# Design review: a nanobody against a Chitinophagaceae BON domain-containing protein

The surface covered by the nanobody comprised a helix, a loop and a neighbouring strand of a BON domain-containing protein from Chitinophagaceae. The helix offered leucine and methionine side chains among polar amides, while the loop and strand offered lysines and exposed backbone. All structures and binding outcomes here were computed, and none was measured.

Target sequence: MNVLRFKFSLPALLILLFSFQIQSCKQKNNDGEIQTAIATKTQTDPSFAGVNATVKDGIVTLTGQCNDAPCKTNAEQAVKDIKGVKKVVNNITVAPVVVTADDPLKASVNQTLANYQGVQADVQDGVVTLRGEIKKDRLQQLMMDLNALKPKKIDNQLVIK

Starting nanobody: QVQLQESGGGLVQAGGSLRLSCTASGRTISNYNMGWFRQAPGKDREFVAAIIGPLDLTDNAGSVKGRFTISRDNAKNTVYLQMNSLKPEDTAVYYCAATRNWTLYNPEGYDYWGQGTQVTVSS

The two are predicted to dock like this:
């Protein structure tokens, strides 16, 4: 009588141990795959600049700062499309970035100067100031390339070598 | 100093052609970047074309591209603007300008200016 009761208690304990192991595996697999997918999107999508993500139990929490309201909305939508995401908590703040009128011109000038080794530029108030050295046979093409960017003024301080 | 005098303006029918001349005196223009600008009534002076020495590289405003050609004759100290396929919207006073600096598309970049010549394109 006592030996049979003891034998039946052992199978019940083994069943409980198996149930505990199943729960641990589910949480780790889903969140890891979601985090990897977010990291991939961060590398390929500039709208994730300044955005951080944490993942727990299929819930993605977005934090950080966006420059405008579309950036906040786009980040949420991009994460919602990831397989395994159950909910997105969007805690991104929208803070205005001080964008000067020179920022587009500055970017275009820097891209142009990639072809002109030894030439540097500062851009302020639509004025492009050139410094450094240039070969004489490249001078006219640089002048043409920079005028195509429609600056207010080009201040040439280059030395011809 | 450089003095500039435009000529060759006048009245022309749409689809016609004109050649403007700009003769320089005081100095040779071979050392200058030369430009043509135009000003219609009530509008700002706008870029038309530029020629950049010494290789005589040229550029035109998009609105006249393929229709207007700037050229230079250093022996005559003269810059030309050949205007083909003229339209009523080309009606303006045309100015020749000269500079040694790099600001070519903005009137503020030019040191010397002619008096202007009227071009009128009728329908």
């Amino acid at each position: 009588m006592n030996v049979l009761r003891f034998k039946f208690s052992l199978p019940a304990l083994l069943i409980l141990l198996f149930s505990f192991q199943i729960q641990s595996c589910k949480q780790k697999n889903n969140d890891g795959e979601i985090q990897t997918a977010i990291a991939t999107k961060t590398q390929t999508d500039p709208s994730f600049a300044g955005v951080n993500a944490t993942v727990k139990d299929g819930i993605v929490t977005l934090t950080g700062q966006c420059n405008d309201a579309p950036c906040k909305t786009n980040a949420e939508q991009a994460v919602k499309d990831i397989k395994g995401v159950k909910k997105v908590v969007n805690n991104i703040t929208v803070a205005p970035v001080v964008v000067t009128a020179d920022d587009p011109l500055k970017a275009s000038v820097n891209q142009t100067l990639a072809n002109y080794q030894g030439v540097q530029a500062d851009v302020q108030d639509g004025v492009v100031t050139l410094r450094g050295e240039i070969k004489k046979d490249r001078l006219q093409q640089l002048m043409m390339d920079l005028n195509a960017l429609k600056p207010k003024k080009i201040d040439n301080q280059l030395v011809i070598k | 100093q450089v003095q500039l005098q435009e000529s060759g303006g006048g009245l022309v029918q749409a689809g016609g052609s004109l050649r403007l001349s700009c003769t320089a005196s005081g100095r040779t223009i071979s050392n200058y970047n030369m430009g043509w600008f135009r000003q219609a009534p009530g509008k700002d002076r706008e870029f038309v074309a530029a020629i950049i020495g010494p290789l005589d590289l040229t550029d035109n405003a998009g609105s006249v591209k393929g229709r207007f050609t700037i050229s230079r004759d250093n022996a005559k100290n003269t810059v030309y603007l050949q205007m083909n396929s003229l339209k009523p919207e080309d009606t303006a006073v045309y100015y020749c300008a000269a500079t040694r600096n790099w600001t070519l598309y903005n009137p503020e970049g030019y040191d010397y200016w002619g008096q202007g010549t009227q071009v009128t394109v009728s329908s």

Numbering runs sequentially along each chain and follows no antibody scheme. Every residue cited from 130 upward belongs to the target, and lower numbers belong to the binder.

At the start, the binder's CDR2 loop lay against the target helix, with Ile52, Leu55, Leu57 and Asp59 together covering Gln140, Met143 and Met144. In CDR3, residues Trp102 to Asn106 spanned the helix, loop and strand. Each trial mutated the best design so far, called the working design, and was compared with it.

## The strand edge and the helix face

Trial 1 put serine in place of Thr103, and predicted binding dropped. The threonine had rested against target Lys153 and hydrogen-bonded to the backbone of Ile154. Serine kept the hydroxyl but lacked the methyl group, which may have supplied packing or oriented that bond. The variant could not be placed reliably on the target, so this remained an inference.

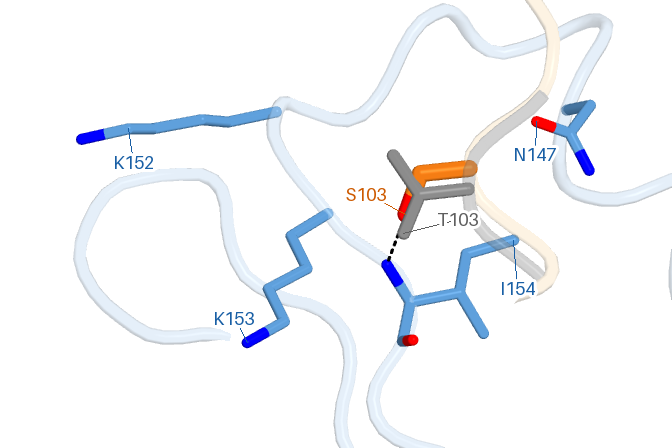
Serine (orange) in place of Thr103 (gray), with target Asn147, Lys152, Lys153 and Ile154 in blue. Throughout, dashed lines are the polar contacts of just the one model drawn; some don't hold up in repeat predictions, and the text doesn't count them.

In trial 2, the computed call for asparagine in place of Ile52 and tyrosine in place of Leu55 was a loss. Ile52 had touched target Gln140, Met143 and Met144, while Leu55 had met Gln140 through packing and a backbone hydrogen bond. No dependable pose emerged. A polar amide may have suited the methionines poorly, or the ring may have been too bulky.

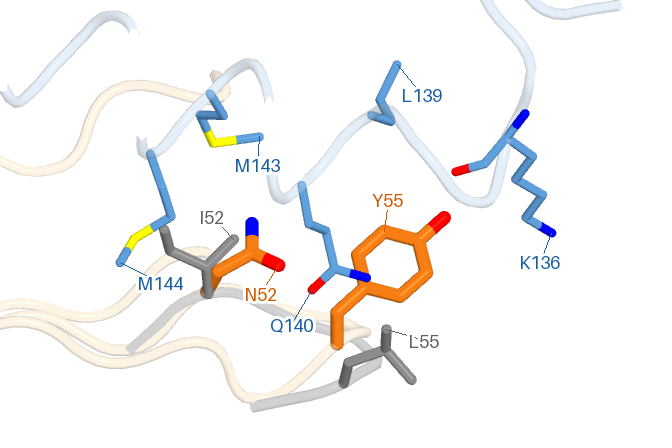
Asparagine in place of Ile52 and tyrosine in place of Leu55, overlaid on the earlier pose near target Lys136, Leu139, Gln140, Met143 and Met144.

The trial 3 variant, with phenylalanine in place of Leu57 and serine in place of Thr99, roughly kept its predicted affinity. The ring added target Met144 to the existing Gln140 contact, and position 99 made no steady contact in either form. CDR3 gained contacts, including a backbone hydrogen bond from Trp102 to target Ile154, but Ile52 and Leu55 lost packing on the helix. These changes may have cancelled out, and the starting nanobody remained the working design.

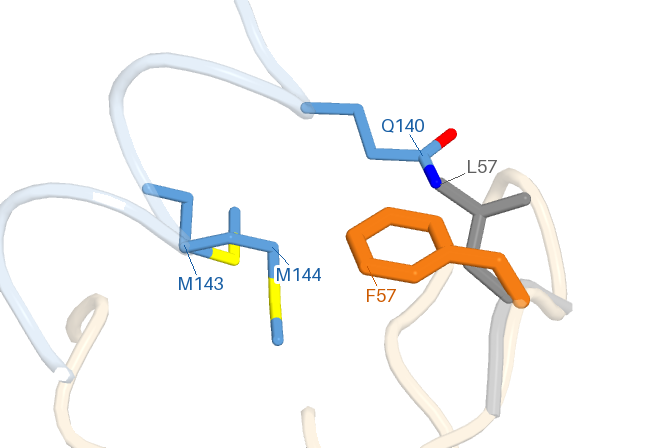
Phenylalanine in place of Leu57 beside target Gln140, Met143 and Met144, with the old binder overlaid on the new pose.

## Between helix and strand

In trial 4, asparagine in place of both Pro54 and Trp102 appeared to compromise modelled binding severely, leaving no reliable pose. Pro54 had only grazed target Gln140. Trp102 had nestled among Leu130, Leu139, Leu142, Met143, Ile154 and Asn156, with its backbone bonded to Asn147. A small amide could hardly fill that mostly hydrophobic pocket, making it the likelier cause, although the mutations were not tested separately.

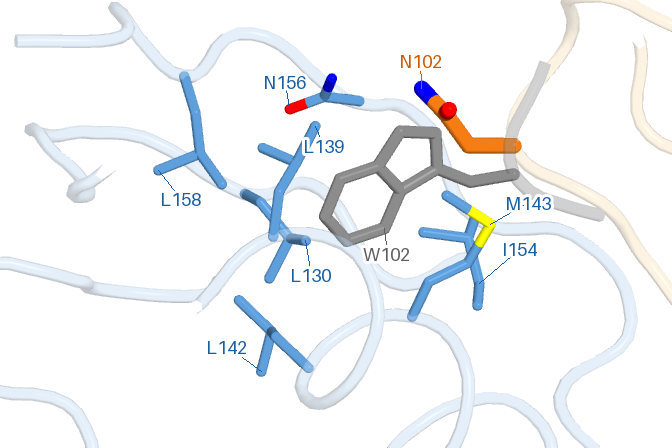
Asparagine in place of Trp102, overlaid on the earlier pose among target Leu130, Leu139, Leu142, Met143, Ile154, Asn156 and Leu158.

The trial 5 binder, bearing lysine in place of Leu104, was predicted to fall far short of the working design. Leu104 had lain against target Met143 and Asn147 and bonded to the latter through its backbone. The variant had no trustworthy placement, plausibly because a charge was costly to bury against this uncharged patch.

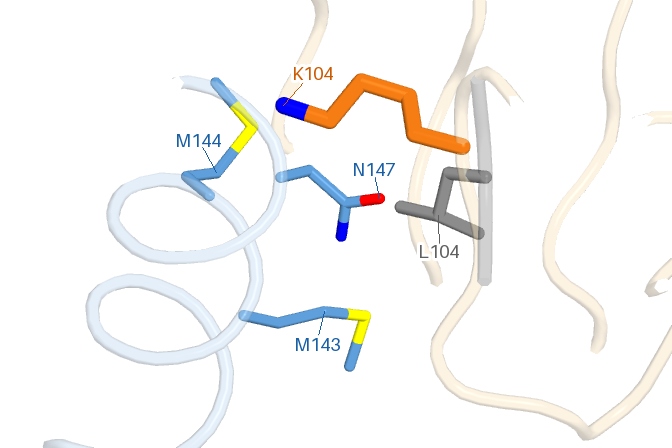
Lysine in place of Leu104, overlaid on the earlier pose beside target Met143, Met144 and Asn147.

## The helix and the lysines beyond it

With leucine in place of Ile52 and serine in place of Asn101 in trial 6, predicted binding rose. Leu52 kept target Gln140 and Met144 but lost Met143, and neither residue at 101 made steady contact. Elsewhere, Leu57 reached Met144 and Trp102 reached Gln140. The differently branched side chain may have let CDR2 settle better, though neither mutation could be credited alone. Both entered the working design.

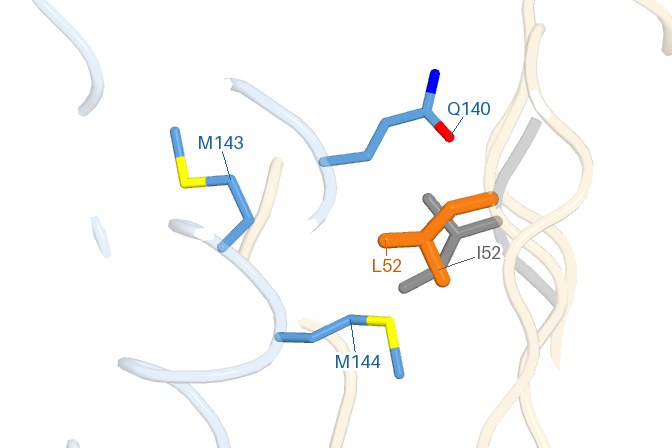
Leucine in place of Ile52, with target Gln140, Met143 and Met144.

For trial 7, methionine in place of Gly53 and phenylalanine in place of Tyr105, the computed call was a large loss. Gly53 had formed a backbone hydrogen bond to target Gln140, which methionine scarcely reached, although Leu52 picked up such a bond. Phe105 kept Asn147 and added Lys150. The contacts did not explain so large a loss; glycine's backbone freedom or tyrosine's hydroxyl may have mattered.

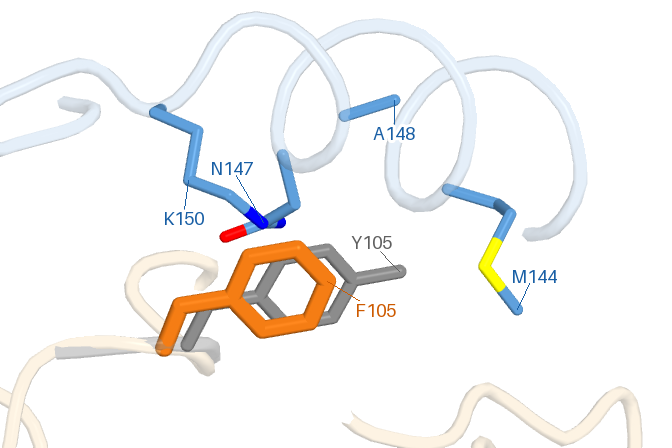
Phenylalanine in place of Tyr105, with target Met144, Asn147, Ala148 and Lys150.

The trial 8 variant, with serine in place of Asn33 and alanine in place of Gly109, gained greatly in predicted affinity. Position 33, in CDR1, had no steady target contact before or after. Ala109 leaned on target Lys153, which glycine had not, and Ser101 joined it there. CDR2 shifted, gaining contacts with Leu139 and Met143 while losing backbone bonds to Gln140 and the Leu52 contact with Met144. The new methyl may have added packing and steadied CDR3, though Ser33 could have helped indirectly. Both were carried forward.

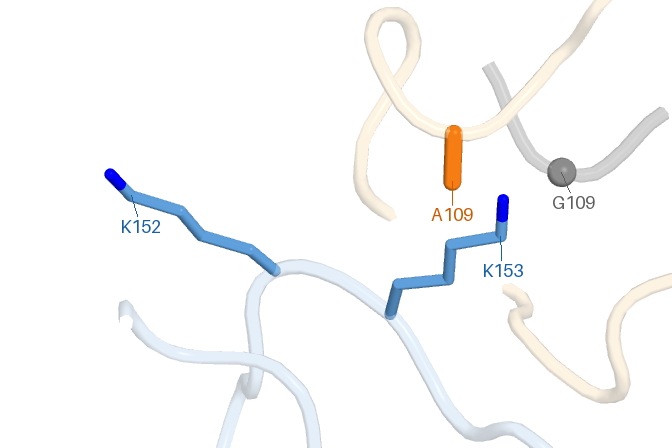
Alanine in place of Gly109, with target Lys152 and Lys153.

In trial 9, isoleucine in place of Leu104 and glycine in place of Ala109 appeared to weaken modelled binding. Ile104 preserved leucine's contacts with target Met144 and Asn147. Gly109 traded packing on Lys153 for a backbone bond to Lys152, the Asn106 bond moved from Lys152 to Pro151, and binder Asp111 formed a salt bridge with Lys153. The new polar contacts apparently did not make up for the missing methyl, the altered branching at 104, or both.

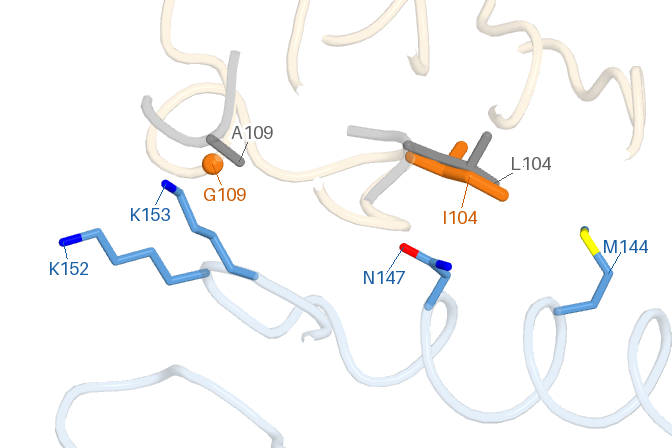
Isoleucine in place of Leu104 and glycine in place of Ala109, with target Met144, Asn147, Lys152 and Lys153.

## Around target Gln140 and Ile154

The trial 10 binder, bearing tyrosine in place of Leu55, greatly underperformed the working design in the predictions. Leucine had covered target Leu139 and Gln140. Tyrosine kept Leu139 but left Gln140 for Lys136 and Ile160, suggesting that a longer reach was no substitute for a close fit on the helix.

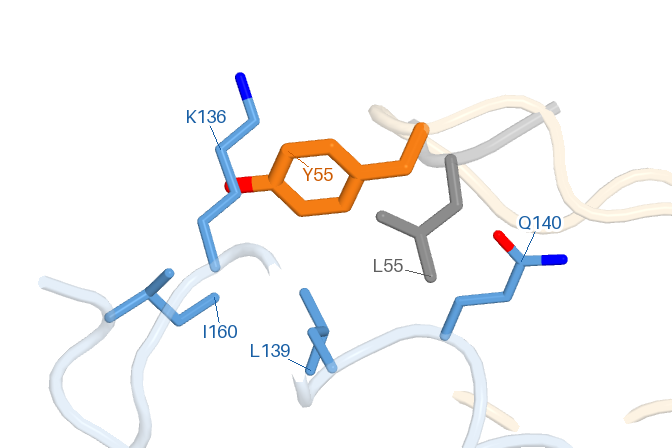
Tyrosine in place of Leu55, with target Lys136, Leu139, Gln140 and Ile160.

Given methionine in place of Thr103 in trial 11, predicted binding dropped sharply, and no convincing pose was found. Methionine had no hydroxyl to continue threonine's bond to the target Ile154 backbone. Together with the serine result, this suggested that the site beside Lys153 favored both a hydroxyl and a compact, branched shape.

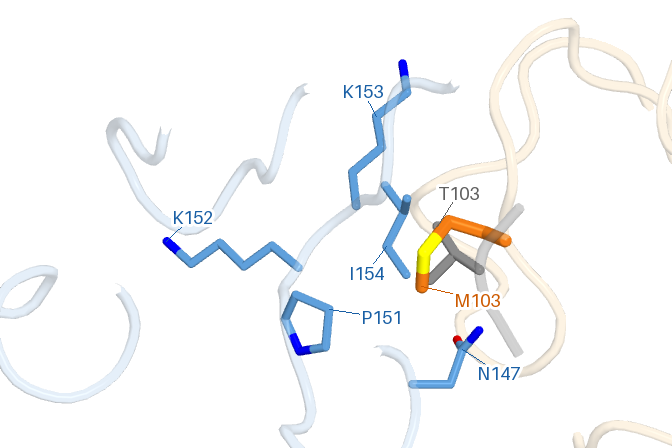
Methionine in place of Thr103, with target Asn147, Pro151, Lys152, Lys153 and Ile154.

In trial 12, the computed call for tyrosine in place of Leu57 was a gain. Tyrosine touched the same target residues, Gln140 and Met144, while Leu55 lost Leu139 and both Asp59 and Leu104 lost Met144. The contacts alone did not explain the gain, but aromatic rings often pack well against methionine, and the hydroxyl may have suited a partly exposed site. Tyr57 joined the working design.

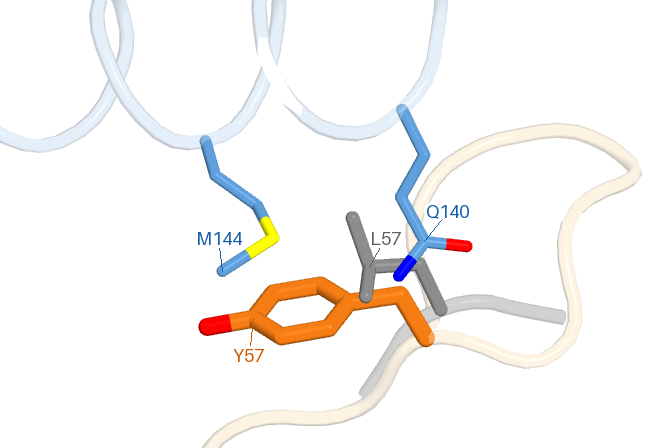
Tyrosine in place of Leu57, with target Gln140 and Met144.

The trial 13 variant, with valine in place of Leu55, lost much of its predicted affinity. Valine kept target Gln140 and added Leu139 and Met143, so lost contacts were not the explanation. Its shorter side chain, branched next to the backbone, may have strained the loop's fit. Both a larger and a smaller residue had now fared worse than leucine.

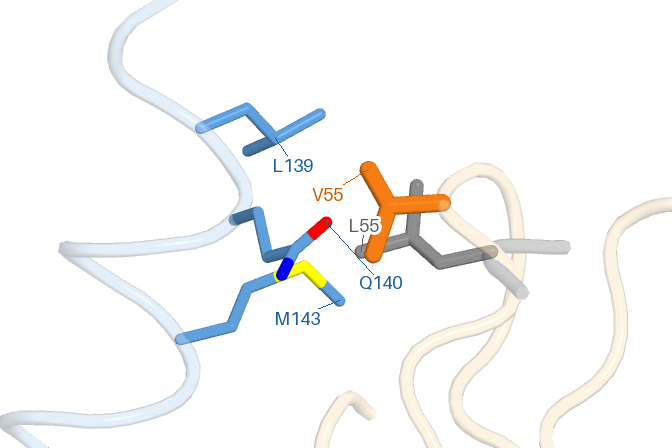
Valine in place of Leu55, with target Leu139, Gln140 and Met143.

## From target Met144 to the loop

In trial 14, phenylalanine in place of Tyr57 and glycine in place of Ala109 appeared to compromise predicted binding. Phe57 still lay on target Gln140 and Met144, but Gly109 only brushed Lys152 and Lys153. Binder Glu108 reached Lys152, Asp111 paired with Lys153, and Asn106 lost its bond to Lys152. The resemblance to trial 9 pointed toward glycine, without excluding a cost from the missing hydroxyl.

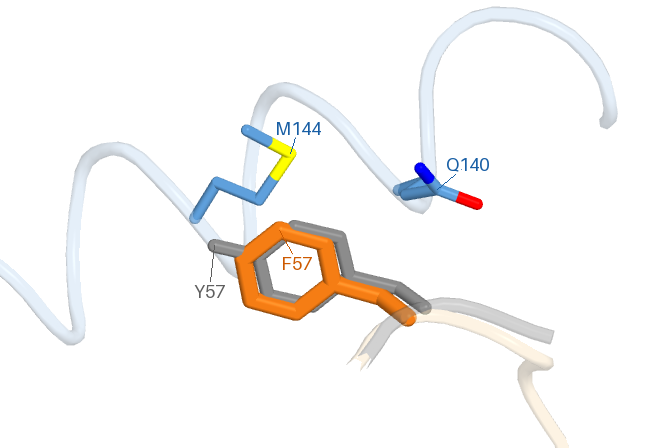
Phenylalanine in place of Tyr57, with target Gln140 and Met144.

The trial 15 binder, bearing arginine in place of Tyr57, was predicted to perform far below the working design and could not be positioned with confidence. Leucine, phenylalanine and tyrosine had all offered a nonpolar surface to target Gln140 and Met144. A flexible, charged side chain probably served that patch poorly.

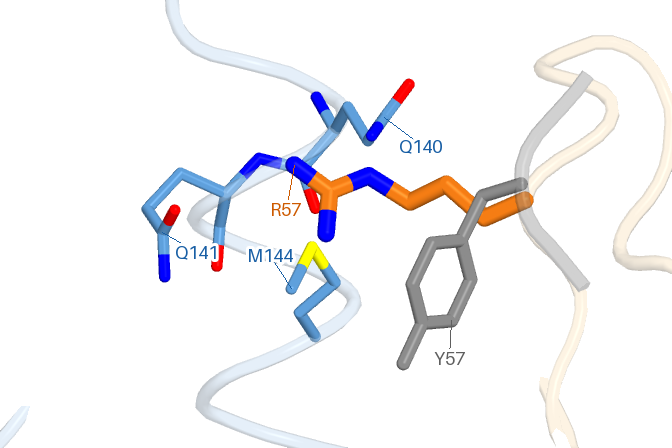
Arginine in place of Tyr57, overlaid on the earlier pose near target Gln140, Gln141 and Met144.

With phenylalanine in place of Leu104 and tryptophan in place of Tyr105 in trial 16, modelled binding fell steeply. Phe104 preserved the packing and backbone bond with target Asn147, whereas Trp105 lost Asn147 and kept only Lys150. Thr103 also lost its packing on Lys153, and Leu55 slid from Gln140 to Leu139. The added bulk may have displaced both loops, at a cost that a new bond from Ser101 to the Ile154 backbone did not offset.

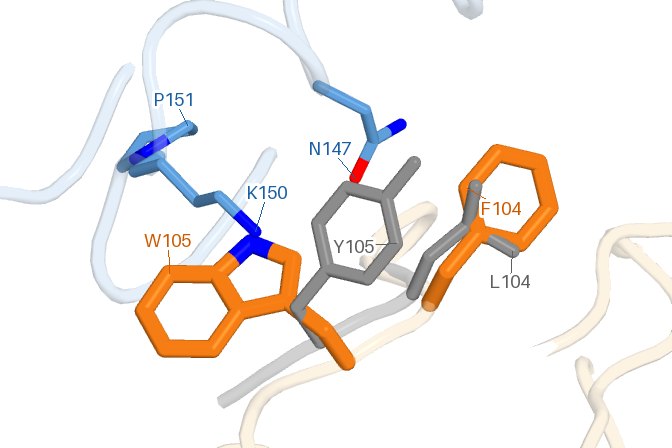
Phenylalanine in place of Leu104 and tryptophan in place of Tyr105, with target Asn147, Lys150 and Pro151.

For trial 17, isoleucine in place of Ser101 and tyrosine in place of Asn106, the computed call was a heavy loss. Ser101 had touched target Lys153, and Asn106 had rested on Lys152 and bonded to its backbone. Larger side chains may have crowded this stretch, but with two mutations and no reliable pose, the cause stayed open.

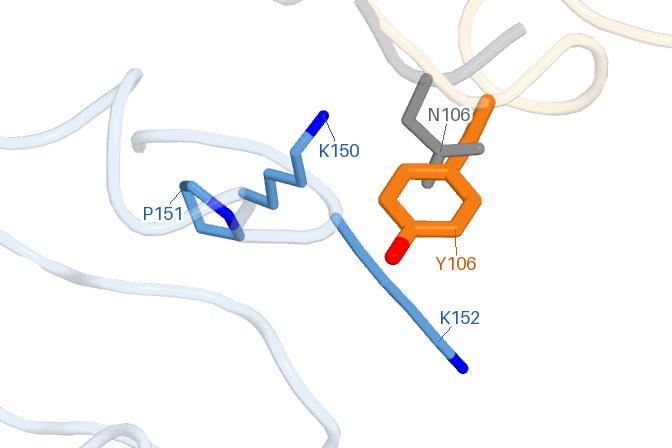
Tyrosine in place of Asn106, with target Lys150, Pro151 and Lys152.

## The whole interface

The best design was the one from trial 12, predicted to bind far better than the start. It carried serine in place of Asn33, leucine in place of Ile52, tyrosine in place of Leu57, serine in place of Asn101 and alanine in place of Gly109. Its interface was modelled with confidence.

Final nanobody: QVQLQESGGGLVQAGGSLRLSCTASGRTISNYSMGWFRQAPGKDREFVAAILGPLDYTDNAGSVKGRFTISRDNAKNTVYLQMNSLKPEDTAVYYCAATRSWTLYNPEAYDYWGQGTQVTVSS

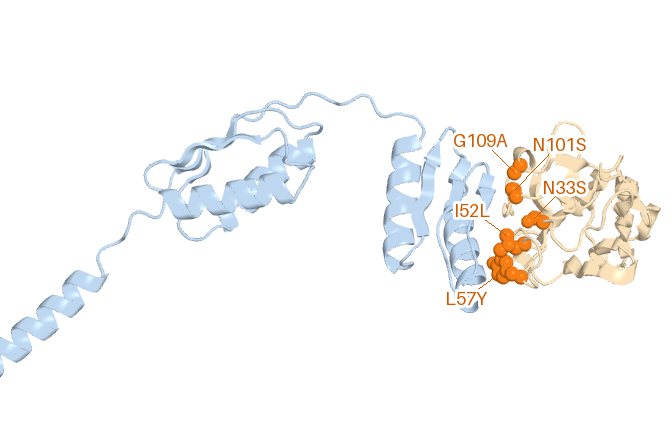
The final complex, with the target in pale blue, the binder in pale orange and the side chains that differ from the start as orange spheres.

In CDR3, the predictions favored a large aromatic, Trp102, against target Leu139, Met143, Ile154 and Asn156, with the branched, hydroxyl-bearing Thr103 bonded to the strand backbone. They favored keeping Leu104 and Tyr105 on target Asn147, and small residues beside the lysines: Asn106 at Lys152, and Ser101 and Ala109 at Lys153. In CDR2, they favored uncharged packing on the helix, with Leu52 on Met143, Leu55 on Gln140, and Tyr57 across Gln140 and Met144. Single mutations supported the preferences at 55, 57, 103 and 104. The others, including Ser33 away from the contacts, rested on paired mutations.

The predictions disfavored positive charge at 57 or 104, tyrosine or valine at 55, and serine or methionine at 103. Paired mutations also counted against a small polar residue at 102, a return to glycine at 109, and extra bulk at 53, 101 or 104 to 106. Added contacts, even a salt bridge, often accompanied weaker predicted binding, so this surface seemed to reward side chains that fitted closely over those that simply touched more of it.